Scientist: The target is a PaaI family thioesterase from Mycolicibacterium: MNLEGAIPIADFLGLRAADEHPDGAWVGEMYAGPQTLNLADSVHGGATATMIDWVAGWGALHLTGCAGSTTDVFVRYLAPAREGSTLRATTTVDRVGATTIALSVRVSDDTGRLIAVGNIGYTITYRTQ

The starting antibody Fv, numbered sequentially along each chain, is: VH: QVQLQQSGPRLVRPSQTLSLTCAISGDSISTSGGFWSWIRQSPSRGLEWLGRTHYFGKPFNYYAVSVKSRITVNPDTSRNQFTLQLNSVTPEDTALYYCARSDRDKPIIFVLHYWGQGTLVTVSS VL: QSALTQPASVSGSPGQSITISCTGTSSLIGDDGFVSWYQQHPDKAPKVLLYDVSKRPSGVSSRFSGSKSGNTASLTISGLQAEDQADYHCSSVDLGLMFVFGGGTKLTVL

Structure prediction before any mutation:
């Protein structure tokens, strides 16, 4: 299954995986096009939160090969992201337990300015057959 | 029951590529959630995990930093097997090589429960 | 050198208890580390004895127990028997789910 083409909200926002990192860092990208904007022509907080959840989930899936569920997302918005910029989200694994993963995501724009940070809890669903 | 059967040459010359095969029965390599690993063992370094492949729609590979520039693990779904290729070997790569698999259906995915019989590979001119 | 440190050897007499230690970092052993132990007899592949510090797979004797304190995990074998003579390896996973093994401990039953 290729997650880049399988999730309608991710396709709508234009979320793309940028790199795969065996060091536990995963990178996603989003171009700040019209579909991502709030009424002030900045990237909507919900679009950024979706990016954070998506890249963390992709990283967790890529790492484990197992489906799972987000249990919590905390986002702190630090700066507005302007229309036309490319946002880059970098994921770091903070903790791996038997059934849980804790992740951090940092979102920067194309000038390197930190736009948002996120903390994500993720539960691994092991398949049985 | 899952079984892993190894095959491949036992003598490799320096600078050549070490290639080993692990054939799987009792499970499919394309089943998600299982880690299919290569491990080696030598008197000087003990057990050393080299890398893995696992599936979710397609294969994903992770490799130990110490061998990352030289290693490839290739799954083959049609033959239900996976291979190790280790390029540019030296006598330091002489070791007993194992394939192994983690159990995918419990919170013991971090446990290598199934092991092949081992293949002693000597790297010597 | 391995990121997990084990004594090179330990010995004991039949009927005694012995303990093998495995020391690592907080991420490998500490509060959150997933620690496993493998037994390896000569000319055999390793076999899982304990996982998640203290859990035993089906078929493993209750003489084998595990614990963890700080960054040190311990395997204890009670009622030592001749067939316990083997190599013992501790293992963990790093944050990239890459397996890490200790250097191994040779147990001699006297």
């Amino acid at each position: 299954m290729n997650l880049e083409g399988a999730i309608p909200i991710a396709d709508f926002l234009g979320l793309r995986a940028a790199d795969e990192h065996p060091d536990g860092a995963w990178v996603g990208e989003m171009y700040a096009g019209p579909q991502t904007l709030n009424l002030a022509d900045s990237v909507h907080g919900g679009a950024t939160a979706t990016m954070i959840d998506w890249v963390a989930g992709w990283g967790a899936l890529h790492l484990t090969g197992c489906a799972g569920s987000t249990t919590d997302v905390f986002v702190r918005y630090l700066a507005p992201a302007r229309e036309g910029s490319t946002l880059r989200a970098t994921t770091t694994v903070d903790r791996v337990g038997a059934t849980t993963i804790a992740l951090s995501v940092r979102v920067s724009d194309d000038t390197g300015r930190l736009i948002a940070v996120g903390n994500i809890g993720y539960t691994i669903t092991y398949r049985t057959q | 029951q899952v079984q892993l059967q190894q095959s491949g040459p036992r003598l490799v010359r320096p600078s050549q590529t070490l290639s080993l095969t692990c054939a799987i029965s009792g499970d499919s390599i394309s089943t998600s959630g299982g880690f299919w690993s290569w491990i080696r063992q030598s008197p000087s370094r003990g057990l050393e995990w080299l890398g893995r492949t696992h599936y979710f729609g397609k294969p994903f590979n992770y490799y130990a930093v110490s061998v990352k520039s030289r290693i490839t693990v290739n799954p083959d779904t049609s033959r239900n097997q996976f291979t190790l290729q280790l390029n540019s070997v030296t006598p330091e790569d002489t070791a007993l090589y194992y394939c192994a698999r983690s159990d995918r259906d419990k919170p013991i995915i971090f446990v290598l429960h199934y092991w092949g019989q081992g293949t002693l590979v000597t790297v010597s001119s | 050198q391995s990121a997990l440190t084990q004594p090179a050897s330990v010995s004991g007499s039949p009927g005694q208890s012995i303990t093998i230690s495995c020391t690592g970092t907080s991420s490998l052993i500490g509060d959150d580390g997933f620690v496993s132990w493998y037994q390896q007899h000569p000319d055999k592949a390793p076999k899982v004895l304990l996982y998640d510090v203290s859990k035993r797979p089906s078929g493993v004797s209750s003489r084998f127990s595990g614990s963890k304190s700080g960054n040190t995990a311990s395997l204890t074998i009670s009622g030592l028997q001749a067939e316990d003579q083997a190599d013992y390896h501790c293992s963990s996973v790093d944050l990239g789910l890459m397996f890490v093994f200790g250097g191994g401990t040779k147990l001699t039953v006297l």

All structures and binding outcomes here come from a model, and none is measured.

The first round is VH K106G + VL L95R. VH K106 grazes target Y126, and VL L95 rests against target V93 and R95. What happens?

Colleague: Predicted affinity falls sharply, and the start remains the incumbent. No reliable pose emerges. An arginine beside target R95 could be repelled, but either substitution may be responsible.

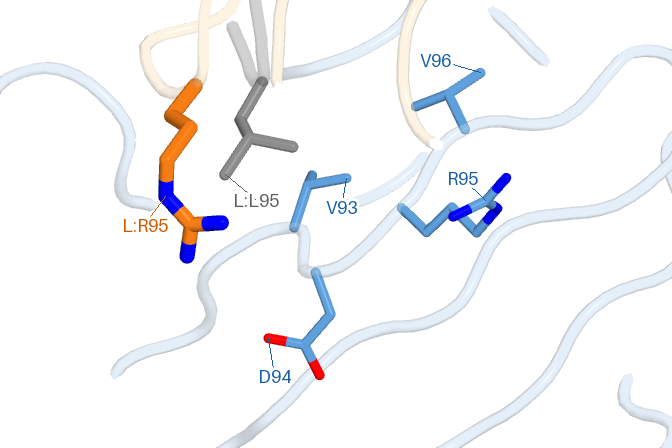
VL L95R is shown near target V93 to V96, with the old side chain gray, the new one orange and target residues blue. Throughout, dashed lines are the polar contacts of just the one model drawn; the text follows the consensus of the predictions, so the two can differ.

Scientist: What about VH G33S + VH K58N? The glycine brushes target G65 and C66, and the lysine just reaches target M1.

Colleague: Computed binding holds level, so neither is kept. VH S33 grazes target R127, while VH N58 lies against target M1 and hydrogen-bonds to its backbone. A chain terminus is often mobile, so holding it may be worth little.

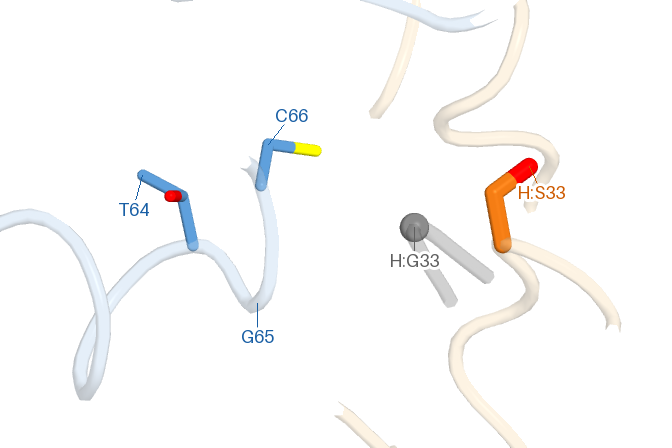
VH G33S is shown with target T64, G65 and C66.

Scientist: Next is VH H54N + VH K106R. The histidine hydrogen-bonds to the backbone of target H62, and the lysine skims target Y126.

Colleague: That is a large predicted loss, with no dependable pose. Arginine preserves the charge, so the cause may be its bulkier tip or the missing histidine ring.

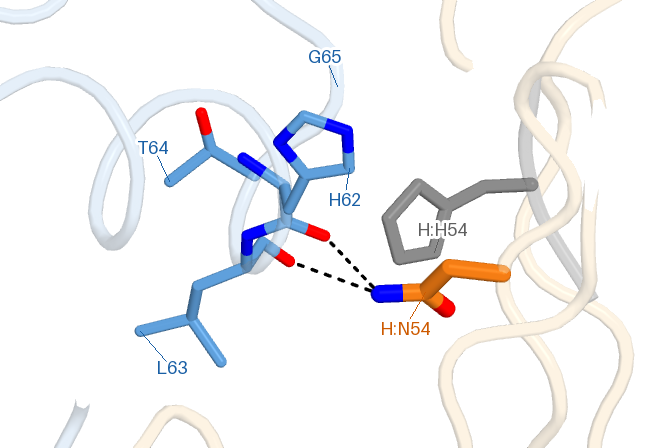
VH H54N is shown beside target H62 to G65.

Scientist: And VH G33Y + VL D32G? The glycine sits lightly by target G65 and C66, while the aspartate forms a salt bridge with target R95.

Colleague: The pair scores below the incumbent, and the model cannot place it with confidence. Losing the charge pair is a plausible cause, though tyrosine might also crowd the target loop.

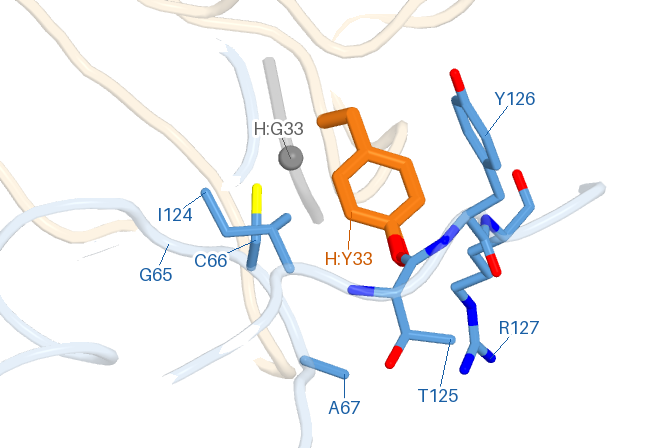
VH G33Y is shown with target G65 to A67 and I124 to R127.

Scientist: VH D105L + VL L95P replaces an aspartate that grazes target R127 and T128, and the leucine against target V93 and R95. How does it fare?

Colleague: Computed binding goes down steeply, leaving no trustworthy pose. Proline could distort CDR-L3, and removing an acid near target R127 could cost some attraction.

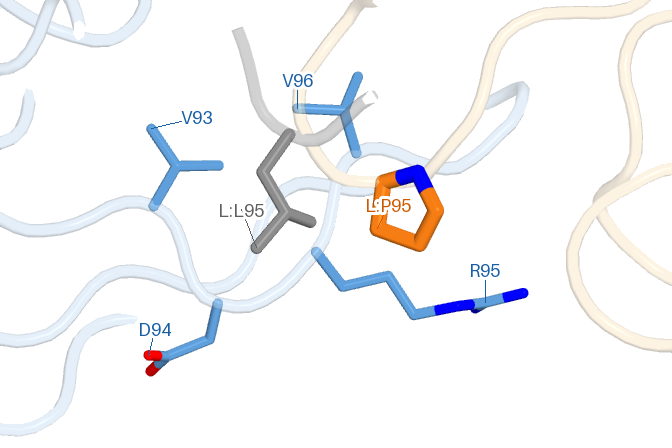
VL L95P is shown beside target V93 to V96.

Scientist: What of VH K106F + VL L95W? Aromatic rings replace the lysine near target Y126 and the leucine on target V93 and R95.

Colleague: By the model, it is less likely to bind, so the start is still the incumbent. The pose is uncertain. Tryptophan keeps VL position 95 hydrophobic but may be too large, or the lysine may be missed.

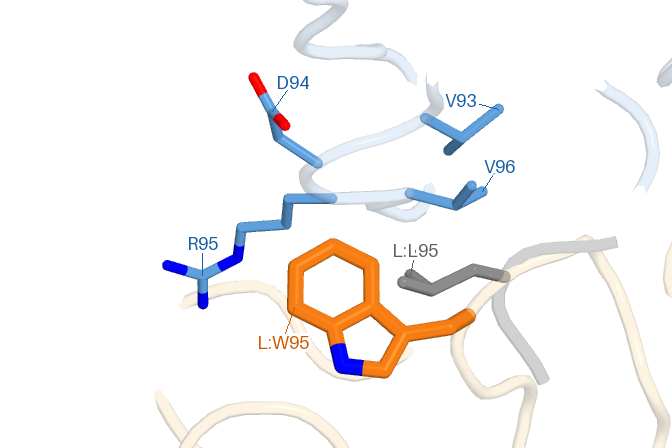
VL L95W is shown with target V93 to V96.

Scientist: Now VH G33P + VH R104L. The glycine brushes target G65 and C66, and the arginine has only glancing contact with target Y126, R127 and Q129.

Colleague: Predicted affinity rises, and this becomes the incumbent. VH P33 lies against target R127, and VH L104 against target C66. Leucine probably suits that nonpolar side chain, and it removes a positive charge near target R127, but this round cannot divide the credit.

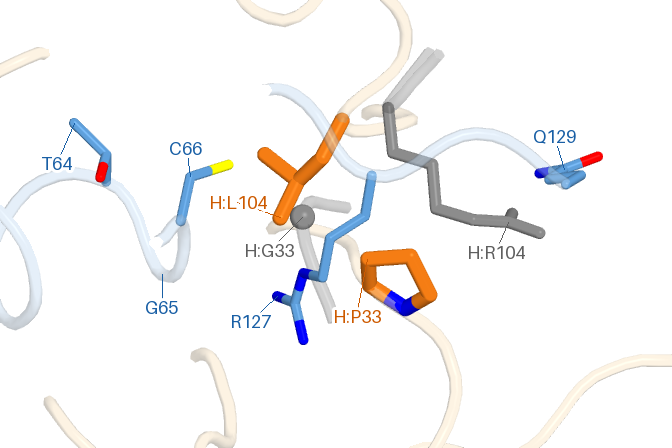
VH R104L and VH G33P are shown with target T64 to C66, R127 and Q129.

Scientist: Then VH P33G + VL I29F? The proline leans on target R127, and the isoleucine has no lasting target contact.

Colleague: It scores about even with the incumbent, which stays. VH G33 again skims target G65 and C66, VL F29 finds no steady partner, and VH F56 picks up target A67. Proline seems dispensable, which points to VH R104L as the main source of the previous predicted gain.

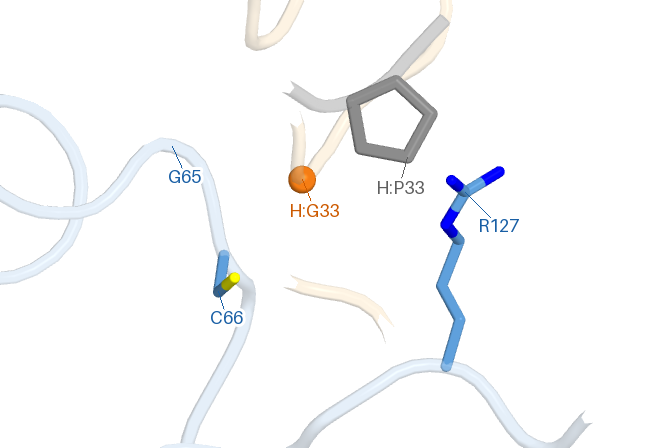
VH P33G is shown near target G65, C66 and R127.

Scientist: How about VL G96L + VL M98K, both in CDR-L3? The glycine just reaches target L63, and the methionine makes no stable contact.

Colleague: The predicted gain is large, and both pass into the new incumbent. VL L96 nestles against target G24, W26 and L63, while VL K98 stays unengaged. VH I108 gains a backbone-to-backbone hydrogen bond with target A98 and VH F110 meets target G97, though VH I109 loses its packing with target Y126, as does VL L95 with target D94. Leucine covering a hydrophobic patch that glycine leaves bare is the likeliest explanation, although its effect is not isolated.

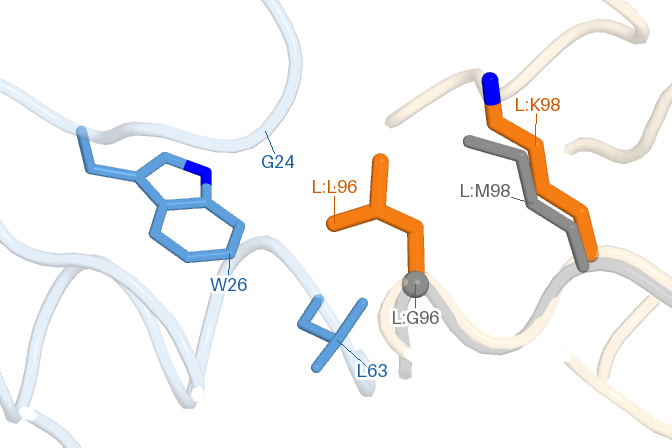
VL G96L and VL M98K are shown with target G24, W26 and L63.

Scientist: Next is VL D32E + VL F34V. The aspartate lies against target R95 in a salt bridge, and the phenylalanine covers target G97 and A98.

Colleague: Predicted affinity hardly moves, and the incumbent stands. VL E32 keeps both the packing and the salt bridge, while VL V34 loses steady contact. Either acid appears to serve, and the ring seems to contribute little.

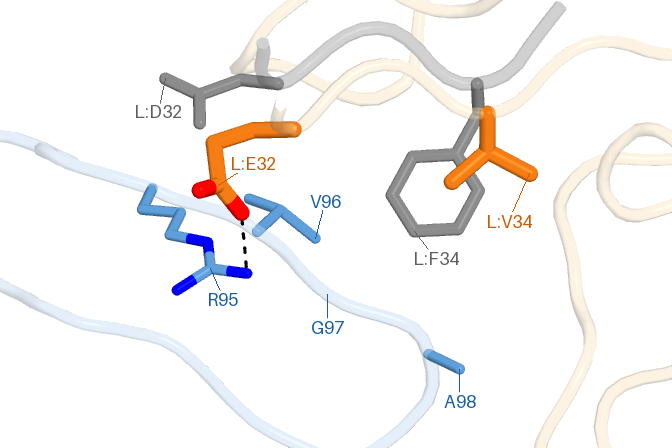
VL D32E and VL F34V are shown beside target R95 to A98.

Scientist: And VH H54G + VL L96E? The histidine bonds to the backbone of target H62, and the leucine covers target G24, W26 and L63.

Colleague: It scores far below the incumbent. The pose shifts, VH G54 holds nothing steadily, and VL E96 lies against target G24 and the like-charged D23. VH F56 loses target L61, and VH Y62 loses its packing and side-chain hydrogen bond with target H62. New packing on target T64 and Y126 does not compensate. Repulsion, an uncovered hydrophobic patch and the missing histidine could all contribute.

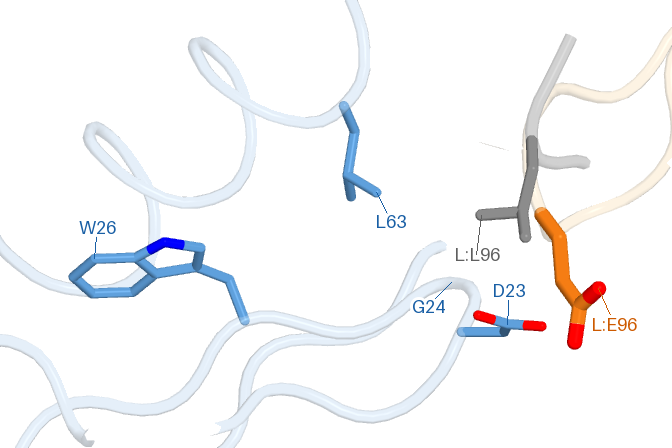
VL L96E is shown with target D23, G24, W26 and L63.

Scientist: What about VH H54Y + VH K106G? The histidine has its bond to target H62, and in this incumbent the lysine lies along target T99 and Y126.

Colleague: The model finds it much less likely to bind. The Fv shifts, with VH Y54 touching target G65 and bonding to that backbone instead, and VH G106 disengaged. VH Y62 loses its bond to the backbone of target L63, and VH L104 slides from target C66 to G65. The longer ring may displace the binder just as the lysine's support disappears.

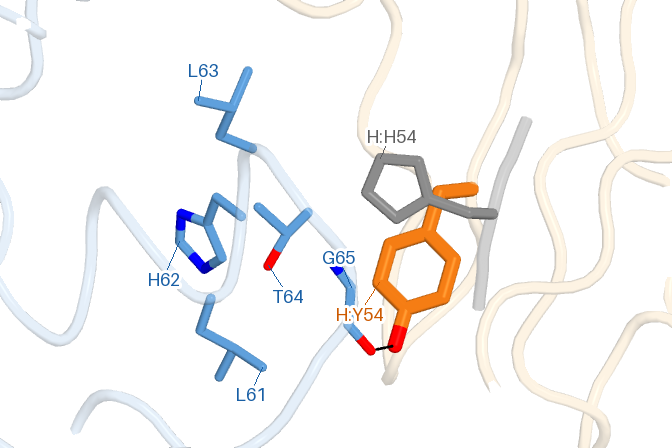
VH H54Y is shown beside target L61 to G65.

Scientist: Now VH I108L + VL L97W. The isoleucine touches target Y126 and pairs backbones with target A98, while the leucine sits on target L63 and V96.

Colleague: Predicted affinity falls a long way. VH L108 loses steady contact, and VL W97 spreads over target T64, V96, I124 and Y126. VH F110 comes off target V96 and G97, and VL F34 off target G97. Tryptophan may intrude on space that CDR-H3 needs, though the altered branching at VH position 108 could matter too.

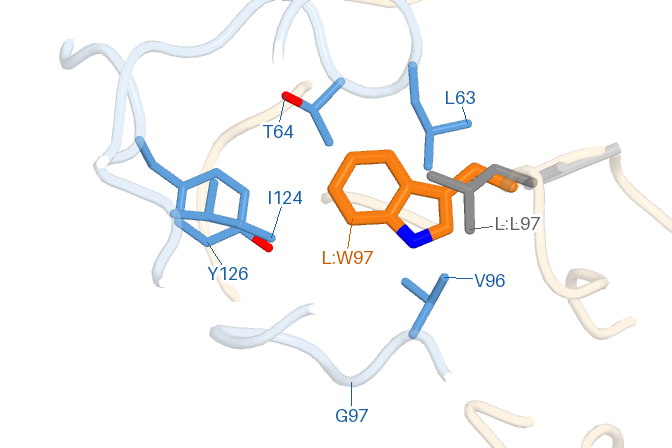
VL L97W is shown with target L63, T64, V96, G97, I124 and Y126.

Scientist: How does VH P33A + VL L95I do? The proline now only grazes target C66 and R127, and the leucine skims target L63 and V93 to V96.

Colleague: Computed binding is essentially unchanged, and neither is kept. VH A33 rests on target R127, and VL I95 on target V93 and R95, plausibly because it matches leucine in size and character. The VH I108 backbone bond and the VH F110 packing disappear here too, so their absence alone probably does not explain the previous round.

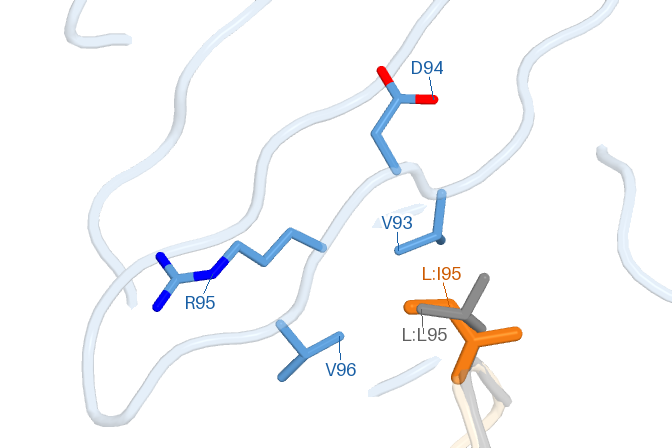
VL L95I is shown near target V93 to V96.

Scientist: And VH H54N + VL L95K? These replace the histidine bonded to target H62 and that same lightly engaged leucine.

Colleague: That gives a predicted loss. VH N54 hydrogen-bonds to the backbones of target H62 and L63. VL K95 brushes the leucine's neighbors except target R95, and VL L96 loses target W26. Repulsion from target R95 may unsettle CDR-L3, or hydrogen bonding alone may not replace the histidine ring.

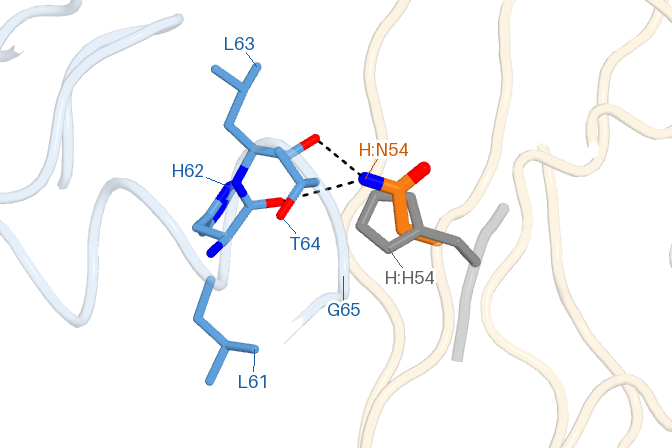
VH H54N is shown with target L61 to G65.

Scientist: What about VH F56Y + VH I109F? The phenylalanine sits against target M1, L61 and G65, and the isoleucine has no persistent contact.

Colleague: It scores level with the incumbent and is not adopted. VH Y56 keeps those partners and adds target R127, VH F109 grazes target A98, and VH F110 loses target G97. Either ring seems adequate at VH position 56.

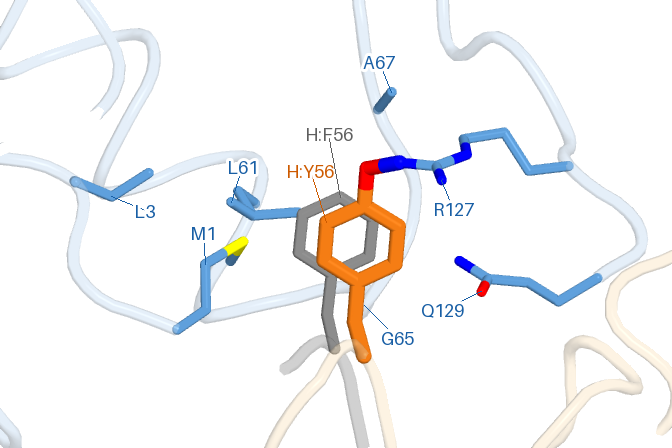
VH F56Y is shown with target residues including M1, L61, G65 and R127.

Scientist: Which design is best overall?

Colleague: The incumbent carrying VH G33P + VH R104L + VL G96L + VL M98K. Its predicted binding is far above the start's, with moderate confidence in the modelled interface. Its sequence is: VH: QVQLQQSGPRLVRPSQTLSLTCAISGDSISTSPGFWSWIRQSPSRGLEWLGRTHYFGKPFNYYAVSVKSRITVNPDTSRNQFTLQLNSVTPEDTALYYCARSDLDKPIIFVLHYWGQGTLVTVSS VL: QSALTQPASVSGSPGQSITISCTGTSSLIGDDGFVSWYQQHPDKAPKVLLYDVSKRPSGVSSRFSGSKSGNTASLTISGLQAEDQADYHCSSVDLLLKFVFGGGTKLTVL

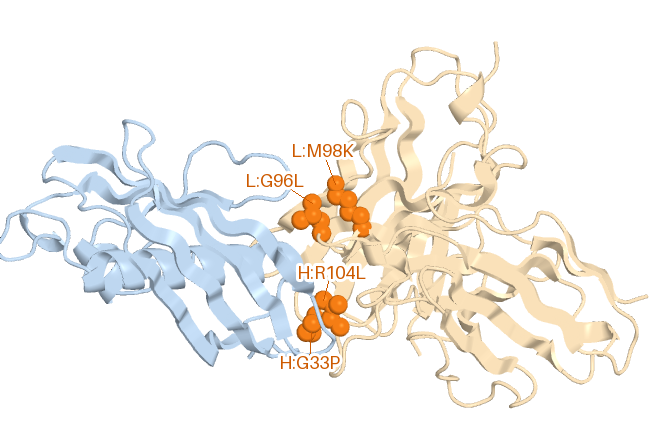
The whole complex is shown with the target pale blue, the binder pale orange and the side chains that differ from the start as orange spheres.

Scientist: So what does this target want from a binder?

Colleague: The predictions favor medium-sized hydrophobic side chains on its nonpolar patches: VL L96 on target G24, W26 and L63, VL L97 on target L63 and V96, and VH L104 on target C66. They also favor hydrogen bonds to the helix backbone at target H62 and L63, supplied by VH R52, H54 and Y62. Around these sit an aromatic ring at VH position 56, an acid at VL position 32 facing target R95, and VH K106 and I108 against target Y126. VL position 95 accepts leucine or isoleucine, and VH position 33 accepts several small residues.

Because substitutions come in pairs, blame for any single one is an inference. Still, every round replacing VH H54 or VH K106 is a predicted loss. The predictions also favor avoiding positive charge or proline at VL position 95, tryptophan at VL positions 95 and 97, and an acid at VL position 96 beside target D23.